# Fitting an antibody Fv to a bacterial IS3 family transposase

The site on this bacterial IS3 family transposase is largely helical, and it mixes nonpolar side chains with acids, bases and amides. A binder has to cover the greasy parts while giving the polar groups partners for the water they lose.

The target, possibly a single domain of the protein: MTPNILDQNFTTDQPNKIWVTDITYINTNEGWLYLAAIIDLYSRMVVGWSMSNSINKQLVIDALLMAVDRCKPVKNLVFHSDQGSQYTSKNYQFLLNTKSIISSMSHKGCCYDNAVSESFFSSLKRELLIDTSQHSAQQARTAIFEYIEIFYNKQRRHSTINYCIPEKFDSSFS

The starting Fv: VH: QVQLVQSGAEVKKPGASVKVSCKAFGYIFTFGSMHWVRQAPGQGLEWVGWINPQSGETNYAQKFQGRVTMTRDTSISTAYMELSRLRSDDTAVYYCARLKEPGTKSYIWGQGTMVTVSS VL: DIQMTQSPSSVSASVGDRVTIACRASESEDILLNWYQQRPGKAPQLLIYAGEFLASGVPSRFSGSGSGTDFTLTINSLQPEDFATYYCQQAGTDPYTFGGGTKLEIK

Co-folded model of the target and the binder:
């Protein structure tokens, strides 16, 4: 069983030290669209995301691959999720190990650990420019992409150093 | 439409350098890594390296370390690969490649740049 | 560095056949495998990523499997457009090494 490393004892003063992830449901005129988001705990930027018609391991793996490709995180990044089957799958855990990412999982039934992701999803649903229930899945995907990458993440860039800090770049600060 | 447009074919002598450009259209240039891959005539694919357009960070295959330099200019959405001390076995088509759009698993490739190294 | 060995180097088959192509990594750690198709005179196209997932727009007759050091690409019921060269690629860590390729030809 993967431990809850974040058990209210972790804080961070740097980007790319702790990432949190969760999934939300978006209603469309073609049914549910699921959005997985990975959020940097320090900058509150969404570093990875993926959308699918199904909650499965591919959904969460795609989000993680996006985040890793963009951020090139250093060793010992902590990645926090709930205990959903998509996060406990061997393929997902294997991917984390191949990137030297430490897995952390919340206790079953505990919602406190996911406050950052819940805040982001609440803002997304409130601030989207369209009512996704009246639009196709593809229109919803486009609106959500624009919200995350054009609107939400852009306002975060000025409060942090580059959105993703590679190990070589970070070491030059010393 | 999303596309990558590369600079034209080049003929070089051994010992020279070549700089290939790859201009991106219709997409956030700084999203995700840009890869460079080459293919000698009649041969397989060979990974040269990647550049992160956001940070400028690079990583090169060991074979090219010390001879290749990848750069980018975010103001014109263009990535560059420069290969120095050219040899005849550097004759190849050089491709740039990246994800077509955020959230998809489809790569877009440039049209390729033929670099011919001959005396 | 991880080296990727593909086999066979070429295979002849007929439309409708089932073909498998193997890829072996020299080391068992940090292997995330991609498969690419390259038609003559064209740039490669991604078929399979992370060992098993279809890239966008890839027909379901393509599938990937494997773990550790041994991976396979399977093409069910070959179509005329499937006659091409196929490459595996390690994408788990740098370097992103390609296999030597497998040419699939019409019998």
């Amino acid at each position: 069983m993967t431990p809850n490393i974040l058990d209210q004892n972790f804080t961070t003063d740097q980007p790319n030290k702790i990432w949190v992830t969760d999934i939300t449901y978006i209603n469309t005129n073609e049914g549910w669209l699921y959005l997985a988001a990975i959020i940097d705990l320090y900058s509150r930027m969404v570093v990875g995301w993926s959308m699918s018609n199904s909650i499965n391991k591919q959904l969460v793996i795609d989000a993680l691959l996006m985040a890793v490709d963009r951020c090139k995180p250093v060793k010992n990044l902590v990645f926090h999720s709930d205990q959903g089957s998509q996060y406990t799958s061997k393929n997902y855990q294997f991917l984390l190990n191949t990137k030297s990412i430490i897995s952390s999982m919340s206790h079953k039934g505990c919602c406190y650990d996911n406050a950052v992701s819940e805040s982001f999803f609440s803002s997304l649903k409130r601030e989207l420019l369209i009512d996704t229930s009246q639009h196709s899945a593809q229109q919803a995907r486009t609106a959500i992409f624009e919200y995350i990458e054009i609107f939400y993440n852009k306002q975060r860039r000025h409060s942090t150093i580059n959105y993703c800090i590679p190990e070589k770049f970070d070491s030059s600060f010393s | 439409q999303v596309q990558l447009v590369q600079s034209g074919a080049e003929v070089k002598k051994p010992g020279a350098s070549v700089k290939v450009s790859c201009k991106a259209f219709g997409y956030i240039f700084t999203f995700g890594s840009m890869h460079w891959v080459r293919q000698a005539p009649g041969q397989g694919l060979e990974w040269v390296g990647w550049i992160n357009p956001q940070s400028g960070e690079t990583n090169y295959a060991q074979k090219f370390q010390g001879r290749v330099t990848m750069t980018r200019d975010t103001s014109i959405s263009t990535a560059y690969m420069e290969l120095s001390r050219l040899r005849s076995d550097d004759t190849a088509v050089y491709y740039c490649a990246r994800l077509k759009e955020p959230g998809t698993k489809s790569y877009i490739w440039g049209q390729g740049t033929m670099v011919t190294v001959s005396s | 560095d991880i080296q990727m060995t593909q086999s066979p180097s070429s295979v002849s088959a007929s439309v409708g056949d089932r073909v498998t192509i193997a890829c072996r990594a020299s080391e068992s750690e940090d292997i995330l495998l991609n498969w690419y198709q390259q038609r003559p005179g064209k740039a490669p196209q991604l078929l399979i990523y992370a060992g098993e997932f279809l890239a966008s727009g890839v027909p379901s007759r393509f599938s990937g499997s494997g773990s550790g050091t041994d991976f396979t690409l399977t093409i069910n019921s070959l179509q005329p457009e499937d006659f091409a060269t196929y490459y595996c690629q390690q994408a788990g860590t740098d370097p992103y090494t390609f296999g030597g390729g497998t040419k699939l030809e019409i019998k």

None of these binders has been made or assayed, so all structures and outcomes are computed. Numbering runs sequentially along each chain. Binder residues are marked heavy or light, and each mutant is built on, and compared with, the best design so far.

## Heavy Trp50Tyr

Problem: Heavy Trp50, in CDR-H2, lies against target Lys72. What happens with tyrosine in its place?

Solution: The mutant underperforms badly in silico and is dropped. It has no reliable modelled placement on the target. The broad indole probably supports the lysine's hydrocarbon stem better than a single ring can.

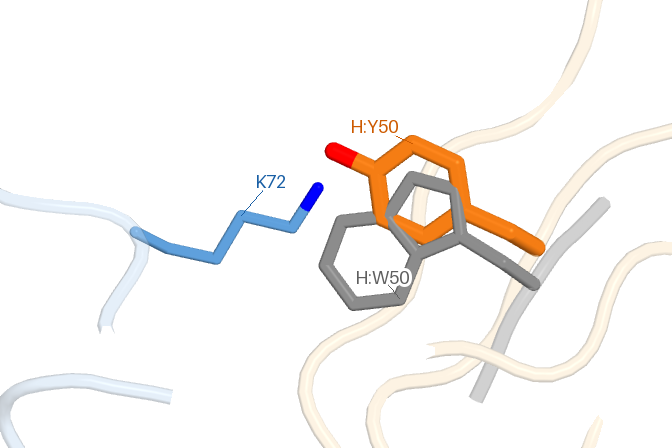
Heavy Trp50Tyr beside target Lys72, with the old side chain gray, the new one orange and the target blue. Each close-up shows one of several predicted models, with close polar atoms joined by dashes; some don't hold up in repeat predictions, and the text doesn't count them.

## Light Glu52Trp

Problem: Light Glu52, in CDR-L2, forms a salt bridge with target Lys57 and a hydrogen bond with target Asn91. How does tryptophan fare here?

Solution: It is predicted to impair binding severely, so glutamate stays. No dependable complex emerges, plausibly because a bulky, neutral ring cannot reproduce the carboxylate's polar pairings.

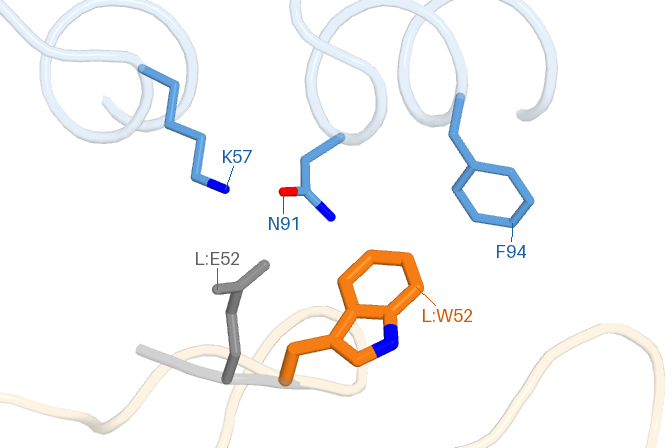
Light Glu52Trp with target Lys57, Asn91 and Phe94.

## Light Asp30Gly

Problem: Light Asp30, in CDR-L1, rests on target Thr98. What follows when glycine removes the side chain?

Solution: The replacement is computed to be favorable and is carried forward. Glycine only grazes target Thr98, so added contact is not the explanation. It may relax the loop or avoid the cost of partly burying a charge.

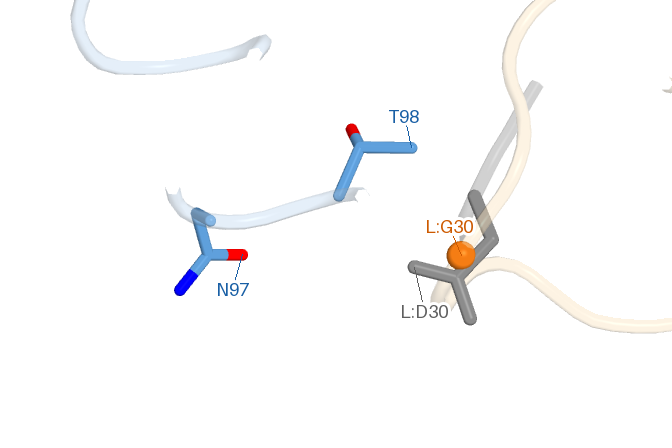
Light Asp30Gly with target Asn97 and Thr98.

## Light Glu52Asp

Problem: Light Glu52 links target Lys57 and Asn91. How does aspartate, with the same charge and one less methylene, compare?

Solution: This mutant is inferior by the score and is set aside. The salt bridge and hydrogen bond disappear, leaving faint contact with target Asn91. The carboxylate apparently needs glutamate's reach.

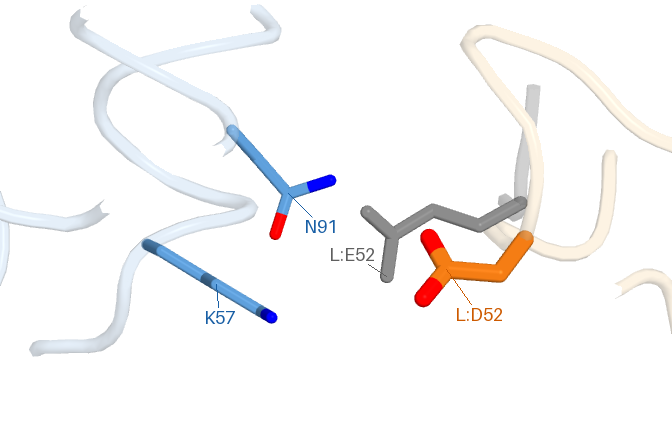
Light Glu52Asp with target Lys57 and Asn91.

## Light Phe53Arg

Problem: Light Phe53, in CDR-L2, lies across target Lys57, Gln58 and Ile61. What does arginine do on this helical surface?

Solution: Arginine is computed to be highly unfavorable and is not kept. The binder's placement becomes uncertain. Likely causes are the loss of a flat nonpolar cover and the arrival of positive charge near target Lys57.

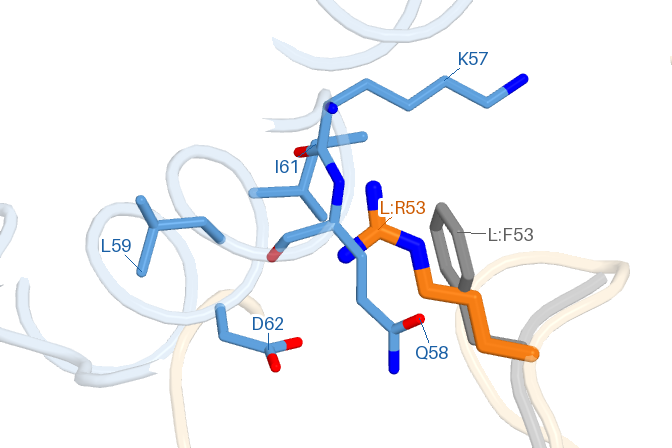
Light Phe53Arg laid onto the earlier design's pose, with target Lys57, Gln58, Ile61 and Asp62.

## Light Ala50Val

Problem: Light Ala50, in CDR-L2, just brushes target Leu65. What comes of enlarging it to valine?

Solution: Predicted binding is essentially unchanged, and alanine stays. Valine makes marginal contact with target Ile61 and Leu65. Elsewhere, heavy Lys105 gains packing with target Leu65, and light Leu32 with target Phe94 and Thr98. There seems to be room for valine, but the added contacts bring no clear benefit.

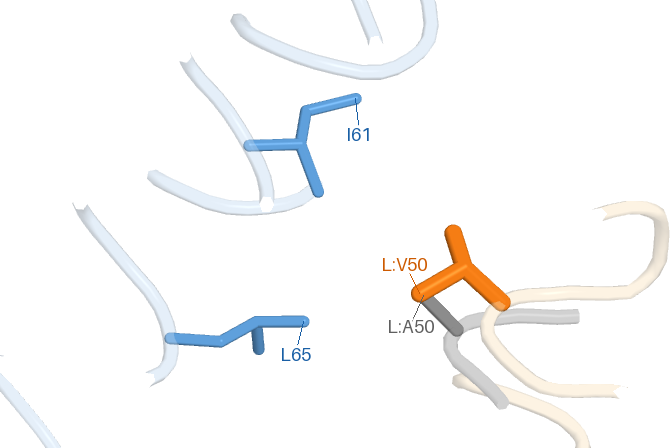
Light Ala50Val with target Ile61 and Leu65.

## Light Tyr49Lys

Problem: Light Tyr49, a framework residue, hydrogen-bonds to target Gln58 and Asp62 and sits against target Asp62 and Leu65. How does lysine compare?

Solution: By the score it is far inferior, so tyrosine remains. The model finds no convincing bound arrangement. Lysine could in principle pair with the aspartate, but it probably cannot replace a rigid ring that both packs and positions a hydroxyl.

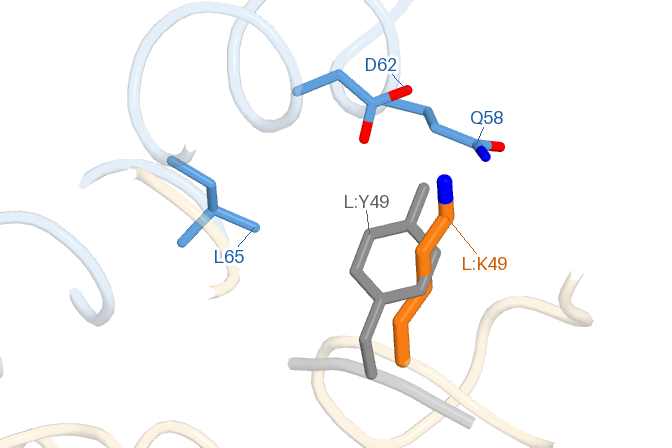
Light Tyr49Lys laid onto the earlier design's pose, with target Gln58, Asp62 and Leu65.

## Light Glu52Tyr

Problem: Light Glu52 offers a carboxylate to target Lys57 and Asn91. What if tyrosine offers a hydroxyl instead?

Solution: In silico the mutant underperforms by a wide margin and is discarded. Its docking is unresolved. Taken with tryptophan and aspartate, this suggests that the position needs both negative charge and length, and tolerates aromatic bulk poorly.

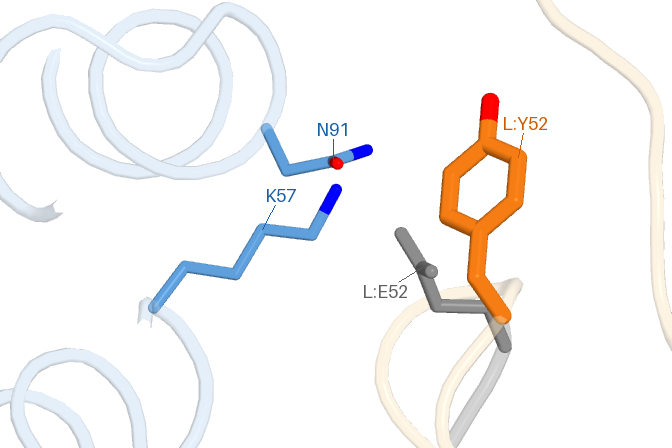
Light Glu52Tyr with target Lys57 and Asn91.

## Light Tyr96Trp

Problem: Light Tyr96, in CDR-L3, skims target Lys72 and Lys99. What is the effect of tryptophan's larger ring system?

Solution: The replacement is predicted to impair binding greatly and is rejected. Tryptophan holds no consistent contact with the target. Losing such faint contacts hardly explains so large an effect; the indole may disturb neighboring loops where the heavy and light chains meet.

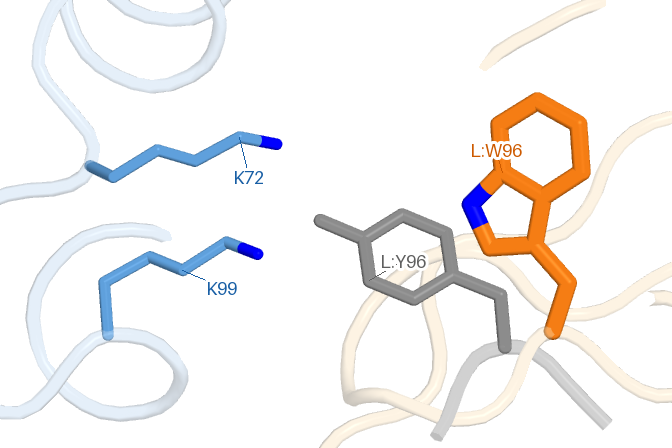
Light Tyr96Trp with target Lys72 and Lys99.

## Heavy Gly32His

Problem: Heavy Gly32, in CDR-H1, makes glancing contact with target Asp69. What happens when it becomes histidine?

Solution: Histidine is computed to be very unfavorable, and glycine stays. With no trustworthy complex to inspect, one possible reason is that the ring crowds the loop where it approaches the target helix.

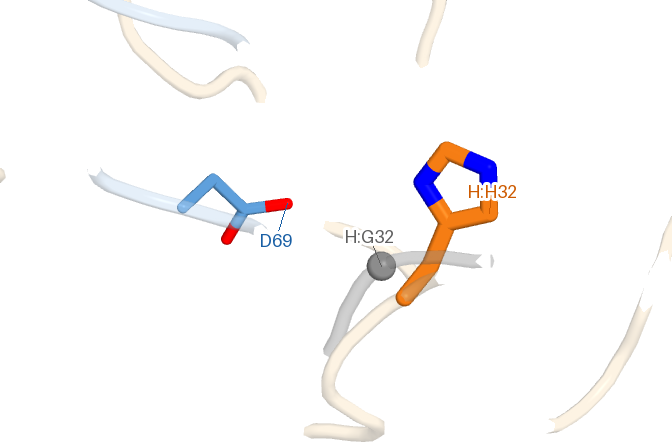
Heavy Gly32His laid onto the earlier design's pose, with target Asp69.

## Heavy Gly32Asn

Problem: Asparagine is smaller than histidine and can donate hydrogen bonds. How does it fare in place of heavy Gly32, next to target Asp69?

Solution: It too is far inferior by the score and is left behind. The binder cannot be placed with confidence. Any pairing the amide could offer seems outweighed by crowding or a change in loop shape.

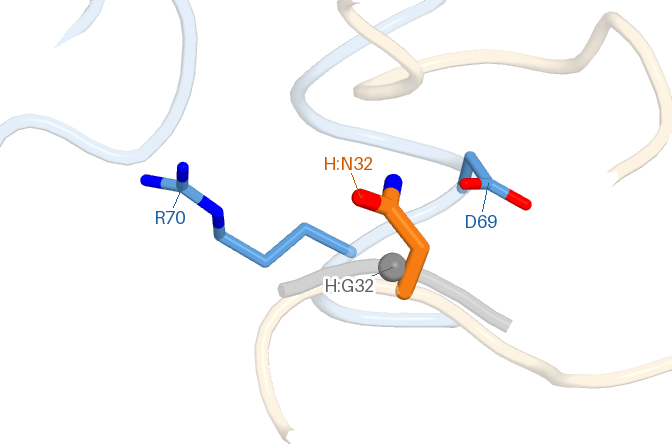
Heavy Gly32Asn laid onto the earlier design's pose, with target Asp69 and Arg70.

## Heavy Gly32Ser

Problem: Serine gives heavy Gly32 a short hydroxyl side chain near target Asp69. What is the result?

Solution: The mutant greatly underperforms the best design so far in silico, so glycine is retained. Again no clear binding mode appears. Since even serine is costly, the position probably needs either the absence of a side chain or backbone angles that glycine adopts most easily.

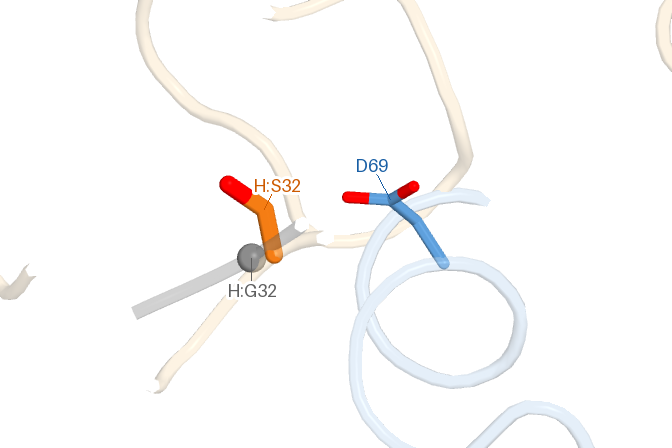
Heavy Gly32Ser laid onto the earlier design's pose, with target Asp69.

## Heavy Glu57Arg

Problem: Heavy Glu57, in CDR-H2, has no lasting contact with the target. What does reversing its charge with arginine do?

Solution: Arginine is predicted to improve binding and joins the design. It hydrogen-bonds to the backbone of target Cys71 and Lys72 and lies along that lysine, while heavy Ser33 loses a hydrogen bond to the same lysine. The long side chain likely delivers donors to exposed carbonyls at the helix end, which glutamate cannot do.

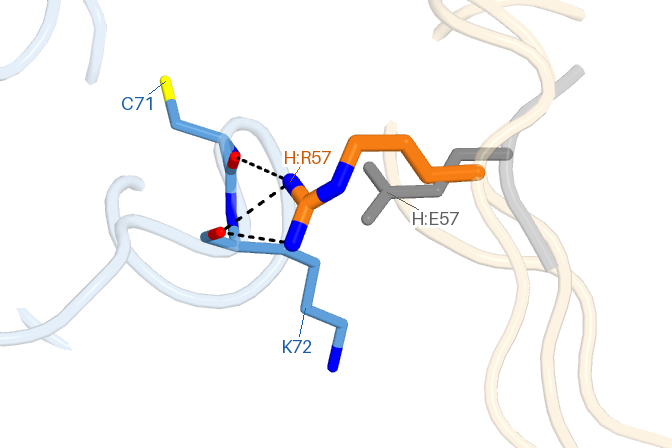
Heavy Glu57Arg with target Cys71 and Lys72.

## Heavy Ser33His

Problem: Heavy Ser33, in CDR-H1, hydrogen-bonds through its backbone to target Asp69, and through its hydroxyl to that residue's backbone. How does histidine compare?

Solution: The change is computed to be strongly unfavorable, and serine remains. The model settles on no credible complex. An imidazole is probably too large for the close approach these bonds require.

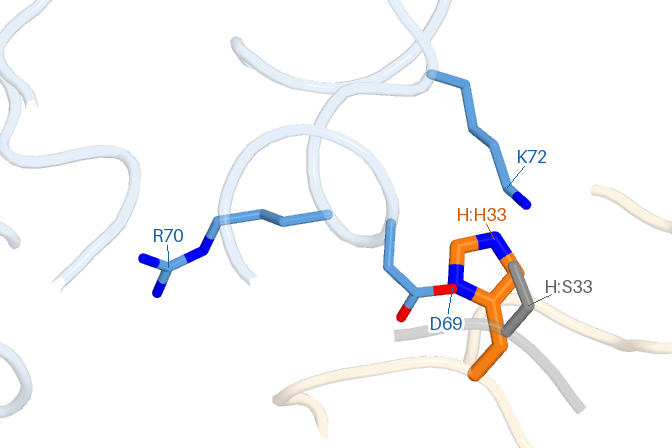
Heavy Ser33His with target Asp69, Arg70 and Lys72.

## Heavy Lys105Met

Problem: Heavy Lys105, in CDR-H3, leans on target Asp62. What happens with methionine, similarly long but uncharged?

Solution: The mutant is superior by the score and becomes the best design so far. Methionine only brushes target Asp62 and Leu65, while heavy Ser33 gains a backbone-to-backbone hydrogen bond with target Asp69. Lysine shows no salt bridge here, so removing it may spare the cost of desolvating a poorly paired charge.

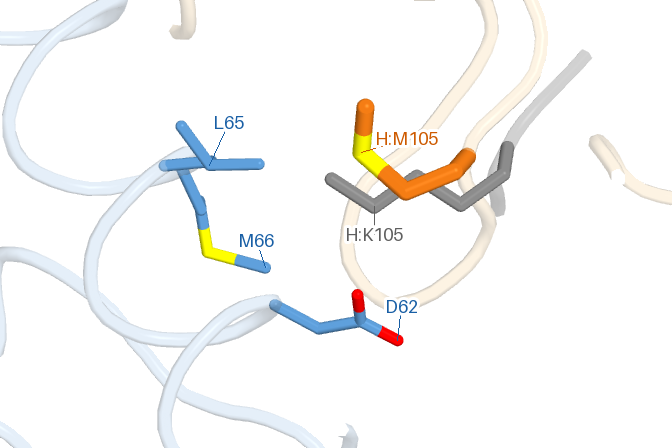
Heavy Lys105Met with target Asp62, Leu65 and Met66.

## Light Glu29Ile

Problem: Light Glu29, in CDR-L1, does not consistently touch the target. What does a branched, nonpolar isoleucine change?

Solution: This mutant outperforms the best design so far in silico and takes its place. Isoleucine itself just grazes target Thr98, but light Ile31 now packs against target Asn91 and Leu95, and light Leu32 against target Thr98. The newly gained bond of heavy Ser33 is lost, as is a hydrogen bond from light Tyr96 to target Lys72. The benefit looks indirect, with isoleucine perhaps anchoring the loop so that its neighbors fit better.

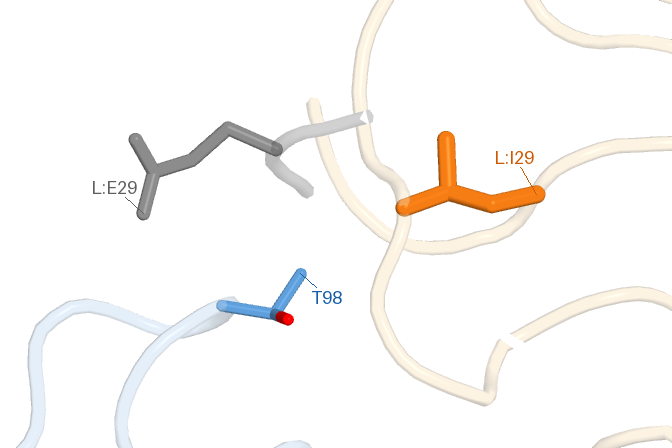
Light Glu29Ile near target Thr98, with the old binder laid onto the new pose.

## Light Ile31Asn

Problem: Light Ile31, in CDR-L1, sits against target Asn91 and Leu95. How does asparagine, polar and similar in size, fare?

Solution: It is predicted to impair binding, so isoleucine stays. Asparagine makes only loose contact with target Ile61, Asn91, Phe94 and Leu95. This mostly nonpolar patch likely suits a hydrocarbon better than an amide.

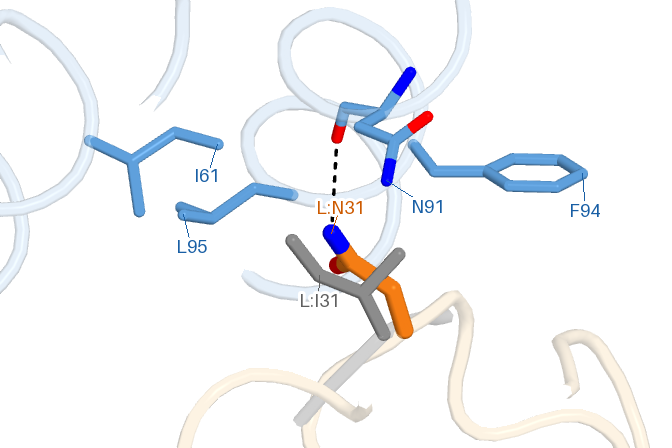
Light Ile31Asn with target Ile61, Asn91, Phe94 and Leu95.

## Light Asp30Gly, heavy Glu57Arg, heavy Lys105Met and light Glu29Ile together

The best design overall carries these four replacements. It is far superior to the start by the score, and its interface is predicted with confidence.

Its sequence: VH: QVQLVQSGAEVKKPGASVKVSCKAFGYIFTFGSMHWVRQAPGQGLEWVGWINPQSGRTNYAQKFQGRVTMTRDTSISTAYMELSRLRSDDTAVYYCARLKEPGTMSYIWGQGTMVTVSS VL: DIQMTQSPSSVSASVGDRVTIACRASESIGILLNWYQQRPGKAPQLLIYAGEFLASGVPSRFSGSGSGTDFTLTINSLQPEDFATYYCQQAGTDPYTFGGGTKLEIK

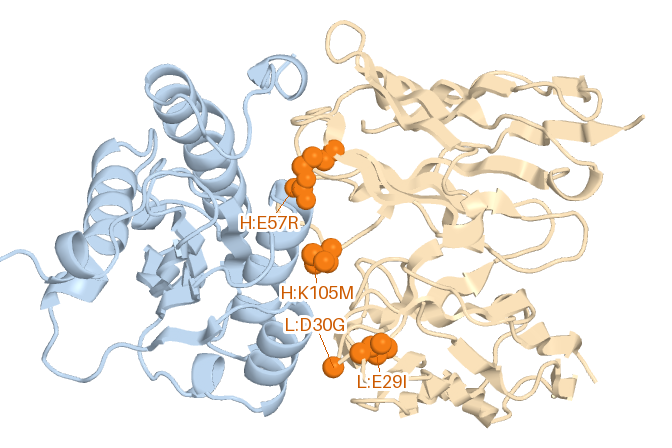
The whole final complex, with the target pale blue, the binder pale orange and the side chains that differ from the start as orange spheres.

## What this target wants from a binder

On the light chain, the predictions favor aromatic rings at Tyr49 and Phe53 against the target helix spanning Lys57 to Leu65. Beside them, light Glu52 supplies an acid long enough to reach target Lys57 and Asn91. Nonpolar light Ile31 and Leu32 cover the patch around target Leu95, with isoleucine and glycine preferred over acids at light positions 29 and 30. The backbones of light Ala91 and Gly92 hydrogen-bond to target Lys99.

On the heavy chain, they favor small residues, Gly32 and Ser33, beside target Asp69. Target Lys72 is best met by the broad ring of heavy Trp50 and by a long donor, heavy Arg57, for its backbone. Neutral methionine is preferred over lysine at heavy position 105. Heavy Phe31 covers target Met66 and Arg70, and heavy Pro102 covers target Trp49 and Phe145, though no mutant probes either.

The predictions argue against enlarging heavy Gly32, heavy Ser33 or light Tyr96, shrinking heavy Trp50, or making light Glu52 shorter or aromatic. They also disfavor a polar amide at light position 31 and flexible cations in place of the rings of light Tyr49 and Phe53, even with a target acid nearby.